Tuning a minibinder against UPF0102 protein D5S17_23030

The target is UPF0102 protein D5S17_23030, from Pseudonocardiaceae.

Target sequence: MTTTATAELGTAGEQLATDHLTGHGMVILARNWRGRNGELDVIATDGDQLIVCEVKTRRAATVALPEDAVDDAKARRIRTLAQEWLDSHGLNACAVRYDIIAIIWPPDGTPQLRHIEEAF

Starting binder, a helical design of 70 residues: DFADFLKGLSPKERKIFMKEYKENNKYLQRLYEDYSKDESMKEFFELVRELQKEFLEKFKKKLKKLKKKQ

Computed backbone of the complex, before any changes:
């Protein structure tokens, strides 16, 4: 175990992602929102739509593009959780955009961030 | 929109924008907490849109004023 805590890396990555989203005009509504069958990493809005953002943080670059994707099963789970959030907030019709923020955070502490809008 | 506006800012201007925008965002986040309990979330989304537009317009005027002080 060369890293001190995986939870600390994930928390730092989510903070960087939310800072990025707010810097691009979004309001963060929730982090780590728990539904019946899972969790949404970040929920935000730009005033026109709901933005549900999956955050992936890793220590080192790998074969990045395939591993940065959300597979079909996870995409379906995220969409179901997003509908659950909408229902709990009384939103009958609301456009939802699903993004991915991928962060590579090497041990030297210099993170690299990619924001993939409408990723799925 | 925000992304296009941000691309036109110098690094120094971007720092000023982000500091002021973070305070604006905290205010909107507090409004969300109230609106999610007592108000329609559609109205909150509309408010977000209006307040973000107002913030951008005010900041653009501030930049024009700063550039005229050459």

The target's site includes a helix end (D19 to H24), a loop and strand (G25 to L29), a turn with its flanking strands (T45 to L50), and another helix running into a loop (W85 to C94). All structures and outcomes here are computed, so every effect on binding is a prediction and not a measurement. Each step alters the working design, the best binder so far, and substitutions always refer to the binder.

Problem 1. Could F2I/M41A boost the binder's affinity for the target?

Solution. No, it is predicted to reduce binding. Binder F2 in the first helix rests on target H24 and G25, and binder M41 in the third rests on target H89 and L91. Smaller side chains may leave these patches uncovered, but the variant has no reliable pose to show it. The starting design stays.

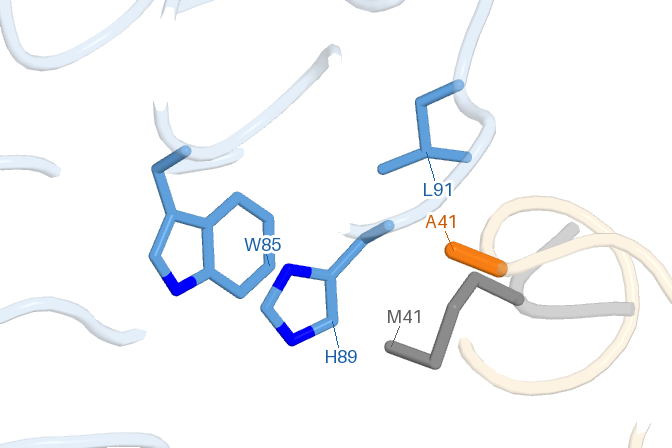
M41A near target W85, H89 and L91, with the variant laid onto the earlier pose; close-ups show the old side chain in gray, the new in orange and target residues in blue. Each close-up shows one of several predicted models, with close polar atoms joined by dashes; the text follows the consensus of the predictions, so the two can differ.

Problem 2. Would swapping the working design for the L28M/M41F variant improve binding?

Solution. No, a predicted setback. Binder L28 lies against target V27, and binder M41 against target H89 and L91. The variant cannot be placed with confidence, so this step alone implicates neither substitution in particular.

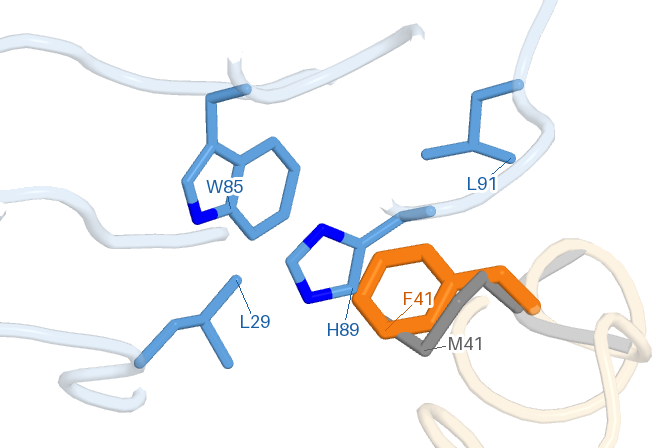
M41F near target L29, W85, H89 and L91.

Problem 3. Tighter or looser binding after L6V/Y32F?

Solution. Tighter, as modelled, and both are kept. Binder position 6 only grazes target G23 either way. Binder Y32, in the second helix, touches target L29 and hydrogen-bonds to H89, whereas phenylalanine gives up that bond and nestles against target L29, W85, H89 and L91. This largely nonpolar patch plausibly prefers a ring without a hydroxyl, though L6V may also contribute.

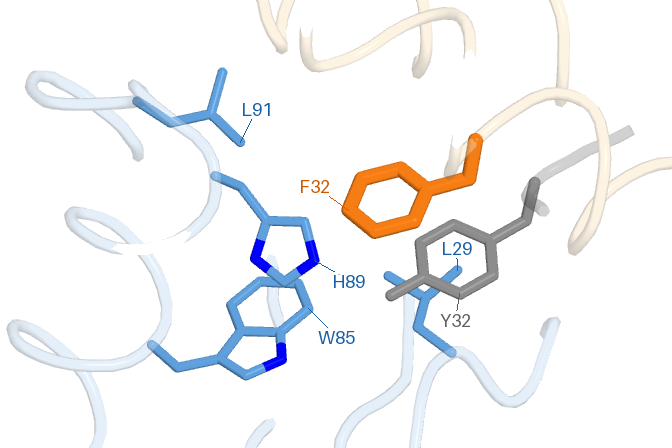
Y32F near target L29, W85, H89 and L91.

Problem 4. Does the F32E variant bind more tightly than the working design?

Solution. No, it is predicted to bind far less tightly. No dependable pose remains. Glutamate probably fails because it removes the ring from target L29, W85, H89 and L91 and offers a charge that is costly to bury.

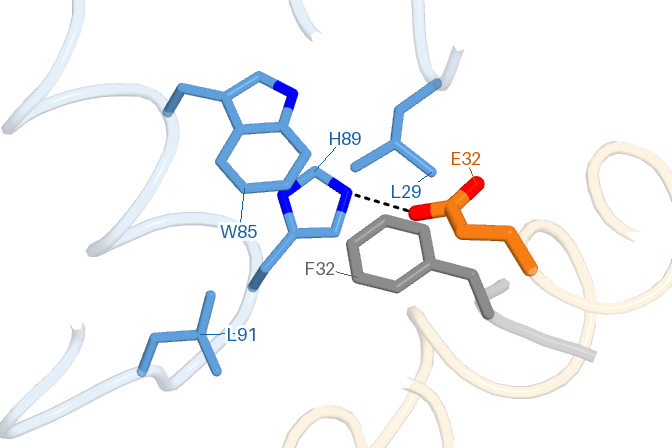
F32E near target L29, W85, H89 and L91.

Problem 5. Could S36A/R49Y strengthen binding?

Solution. No, weaker binding is expected. Binder loop position 36 touches target H89 as either residue. Binder R49, in the third helix, bonds to the backbone of target G47 and forms a salt bridge with D48, while tyrosine finds no lasting contact. That loss is the likelier cause, although binder Q29 also loses its bond to target I28.

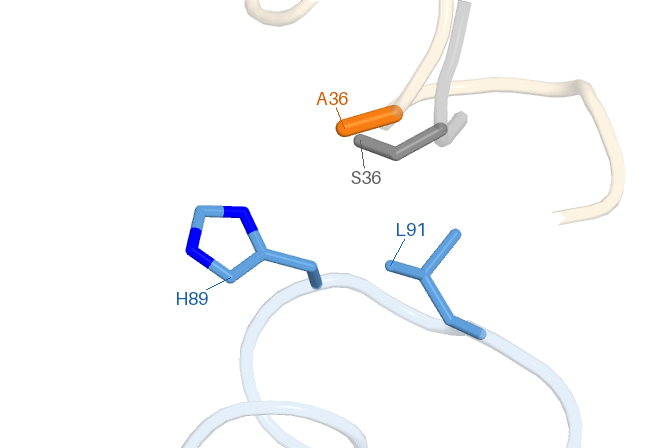
S36A near target H89 and L91.

Problem 6. Would the K37G variant improve on the working design?

Solution. Yes, a predicted improvement, and it is carried forward. Binder K37, in the loop before the third helix, has no stable contact, but glycine makes a backbone-to-backbone hydrogen bond with target H89. Binder S36 and D38 also gain bonds to the backbone of target H89 and N92, respectively. Glycine's flexibility may let the loop settle against the target.

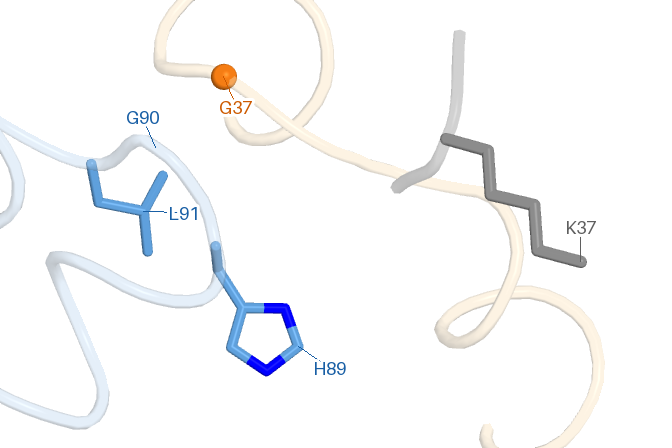
K37G near target H89, G90 and L91, with the old binder laid onto the new pose.

Problem 7. Is binding tighter or looser after Y21F/Q29L?

Solution. Tighter, by prediction, and both second-helix substitutions join the working design. Binder position 21 stays on target T22 and G25 but loses its bond to the G25 backbone. Binder position 29 trades a bond to the backbone of target I28 for packing against target L29. Nonpolar contact may outweigh those bonds, though the two effects cannot be separated.

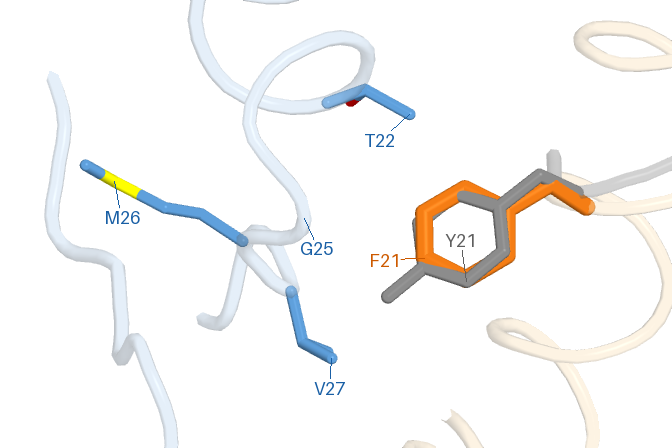
Y21F near target T22, G25, M26 and V27.

Problem 8. Does the F44P/R49Q variant hold the target more tightly than the working design?

Solution. No, far less tightly, according to the prediction. Binder F44 covers target L29 and binder R49 pairs with target D48, but the variant has no trustworthy pose. Proline probably disrupts the third helix, while glutamine lacks the charge for a salt bridge.

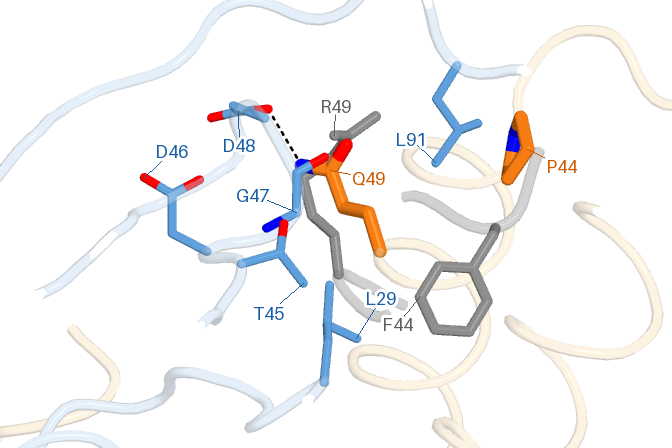
F44P/R49Q near target L29, T45, G47, D48 and L91.

Problem 9. Could K22E/Y35L raise affinity?

Solution. No, it is predicted to lower it. In the second helix, binder K22 forms a salt bridge with target D19, and glutamate puts like charges together instead. Binder loop position 35 shifts its faint contact from target H89 to L91, and binder S36 and G37 lose their bonds to target H89. Repulsion and loop disturbance may both matter.

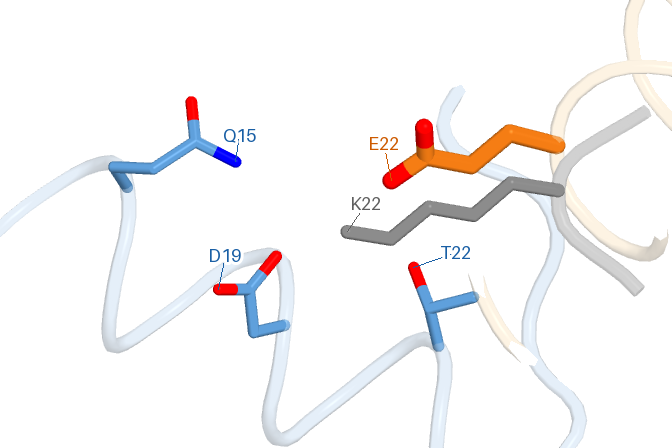
K22E near target Q15, D19 and T22.

Problem 10. Would trading the working design for the F17Y variant improve binding?

Solution. No, a computed setback. Binder F17, in the second helix, has no persistent contact, and tyrosine merely brushes target T22, G23 and G25. Binder F2 and M18 both lose contact with target G23, so the hydroxyl may unsettle nearby packing without earning a bond.

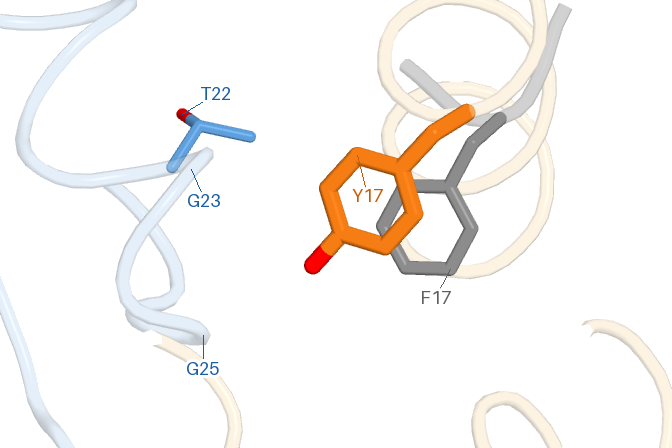
F17Y near target T22, G23 and G25.

Problem 11. Tighter or looser binding with K22D/D38K?

Solution. Looser, as modelled. Binder position 22 loses its salt bridge to target D19. Binder D38, at the start of the third helix, lies along target L91 to A93 and bonds to the backbone of N92 and A93, whereas lysine only skims target G90. Lysine's side chain cannot accept hydrogen bonds as aspartate's does, but either loss could explain the result.

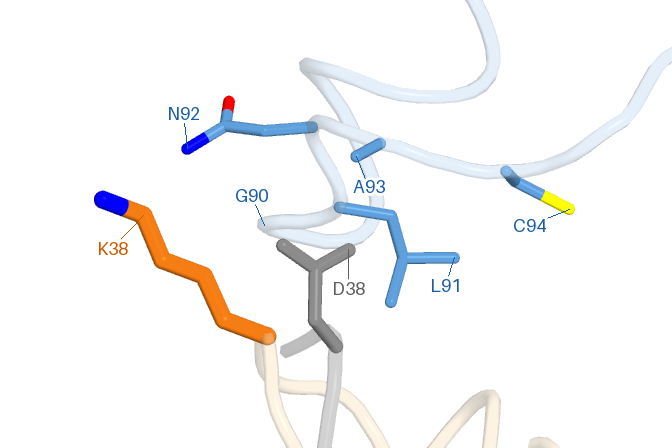
D38K near target G90, L91, N92, A93 and C94.

Problem 12. Does the F45S/R49L variant bind more tightly than the working design?

Solution. No, predicted binding is far weaker. In the third helix, binder F45 spans target T45, G47, D48, Q49 and C94, beside the salt bridge made by binder R49. Serine is too small to cover that surface and leucine is uncharged, which may be why no convincing pose emerges.

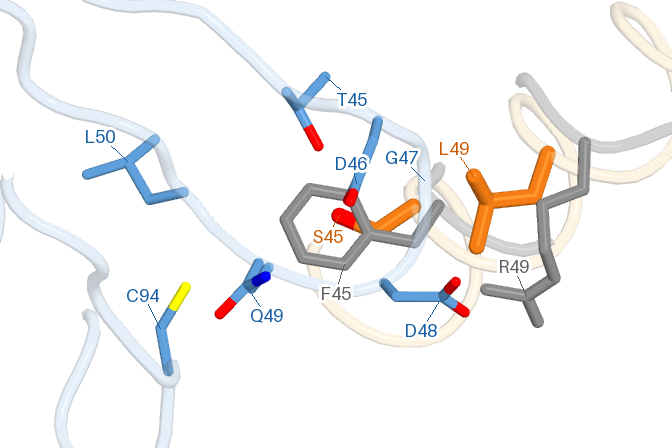
F45S/R49L near target T45, G47, D48, Q49 and C94, with the variant laid onto the earlier pose.

Problem 13. Could F21W/F32K boost binding?

Solution. No, a large drop is predicted. Tryptophan keeps the contacts with target T22 and G25 and adds a bond to the T22 backbone. Lysine still reaches target L29 and W85 and bonds to H89, while binder S36 loses its own bond there. Given F32E, a charge in this nonpolar patch is the main suspect, though F21W is not tested alone.

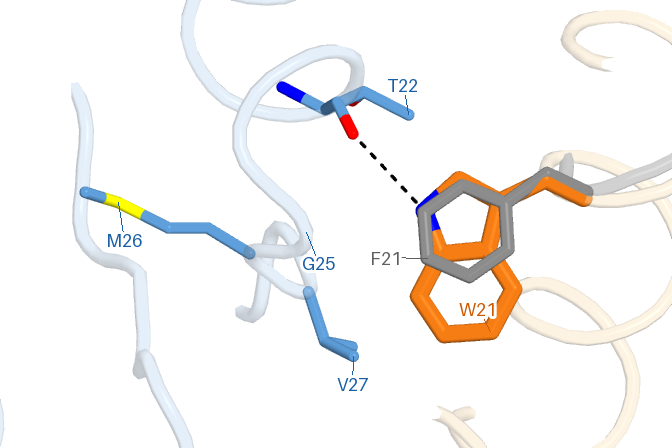
F21W near target T22, G25, M26 and V27.

Problem 14. Would switching to the A3G/N25H variant be an improvement?

Solution. No, a large predicted setback. In the first helix, binder A3 sits on target H24, which glycine hardly reaches. In the second, histidine keeps the contact of binder N25 with target V27 and adds packing and a backbone bond at I28. Binder F2, K22 and S36 lose interactions elsewhere. Glycine may loosen its helix or histidine may shift the binder, but the contacts do not clearly explain so large a drop.

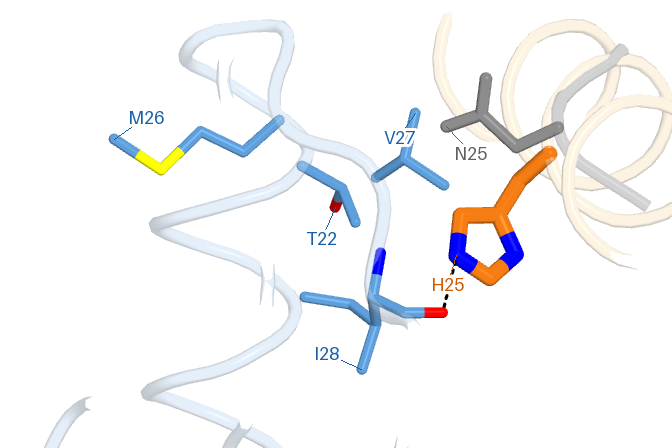
N25H near target T22, M26, V27 and I28.

Problem 15. Does G37R make binding tighter or looser?

Solution. Looser, by prediction. The backbone bond to target H89 disappears, and arginine only brushes H89 and G90. Binder D38 also loses part of its hold on the target loop. With both lysine and arginine trailing glycine, this position seems to favor backbone freedom over a long, positive side chain.

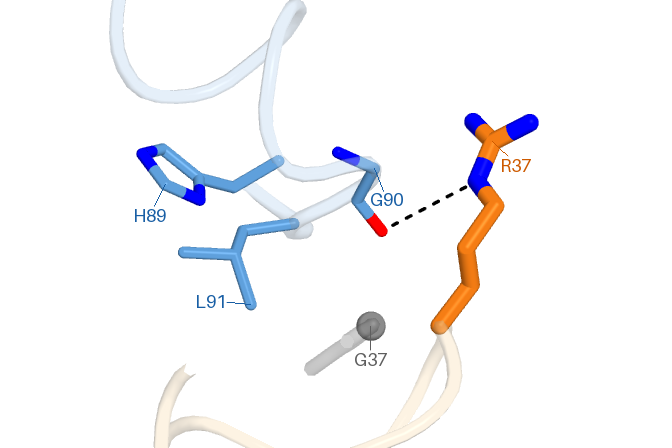
G37R near target H89, G90 and L91.

Problem 16. Does the F17Y/M18K variant bind more tightly than the working design?

Solution. Yes, it is predicted to, and both are kept. Binder M18, in the second helix, touches target D19, T22 and G23. Lysine instead concentrates on D19, taking over the salt bridge from binder K22, and binder Y17 now bonds to the backbone of target T22. Since F17Y alone hurts the same design, M18K makes the difference, though whether it needs the tyrosine is untested.

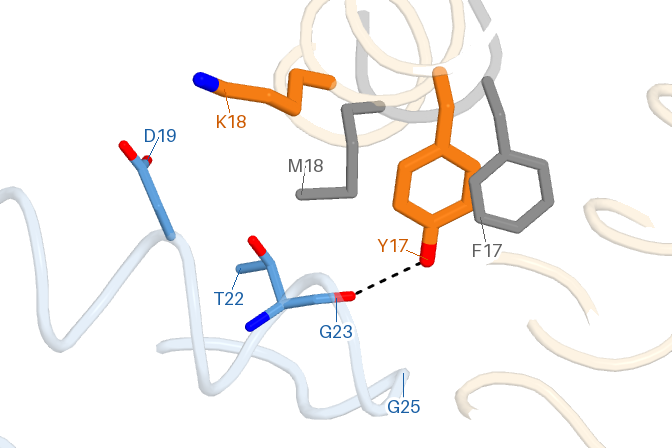
F17Y/M18K near target D19, T22, G23 and G25.

Problem 17. Could L28M boost affinity?

Solution. No, binding is expected to stay level, and leucine is retained. Either side chain rests on target V27 from the second helix. Binder S36 and G37 lose their bonds to target H89, perhaps offset by new backbone bonds from binder E39 to target N92 and A93. This tolerance points to M41F as the trouble in step 2, albeit in a different background.

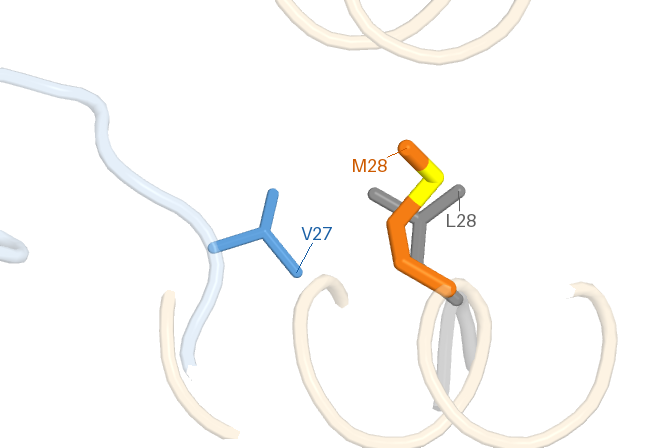
L28M near target V27.

The best design comes from step 16, carries L6V/F17Y/M18K/Y21F/Q29L/Y32F/K37G, and is predicted to bind far better than the start, with a confidently modelled interface.

Final sequence: DFADFVKGLSPKERKIYKKEFKENNKYLLRLFEDYSGDESMKEFFELVRELQKEFLEKFKKKLKKLKKKQ

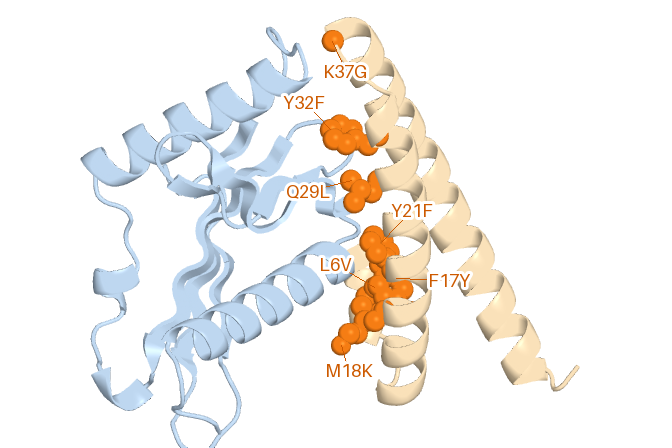
The whole final complex, with the target in pale blue, the binder in pale orange and side chains that differ from the start as orange spheres.

The predictions favor a binder with a nonpolar center. Binder F32 covers target L29, W85 and H89, binder L29 and F44 also meet target L29, and binder M41 meets target L91. Further rings cover the flanks, with binder F21 over target G25 and binder F45 over the turn at target G47.

Around that center, they favor positive side chains facing acids, with binder K18 at target D19 and binder R49 at target D48. They also favor glycine at binder position 37, where it and the neighboring S36 and D38 hydrogen-bond to the target backbone between H89 and A93.

They disfavor charge at binder position 32, a long positive side chain at 37, and Y17 without K18. On the weaker evidence of paired substitutions, they also argue against an acid facing target D19, proline in the third helix, shrinking binder F45, and replacing binder D38, M41 or R49.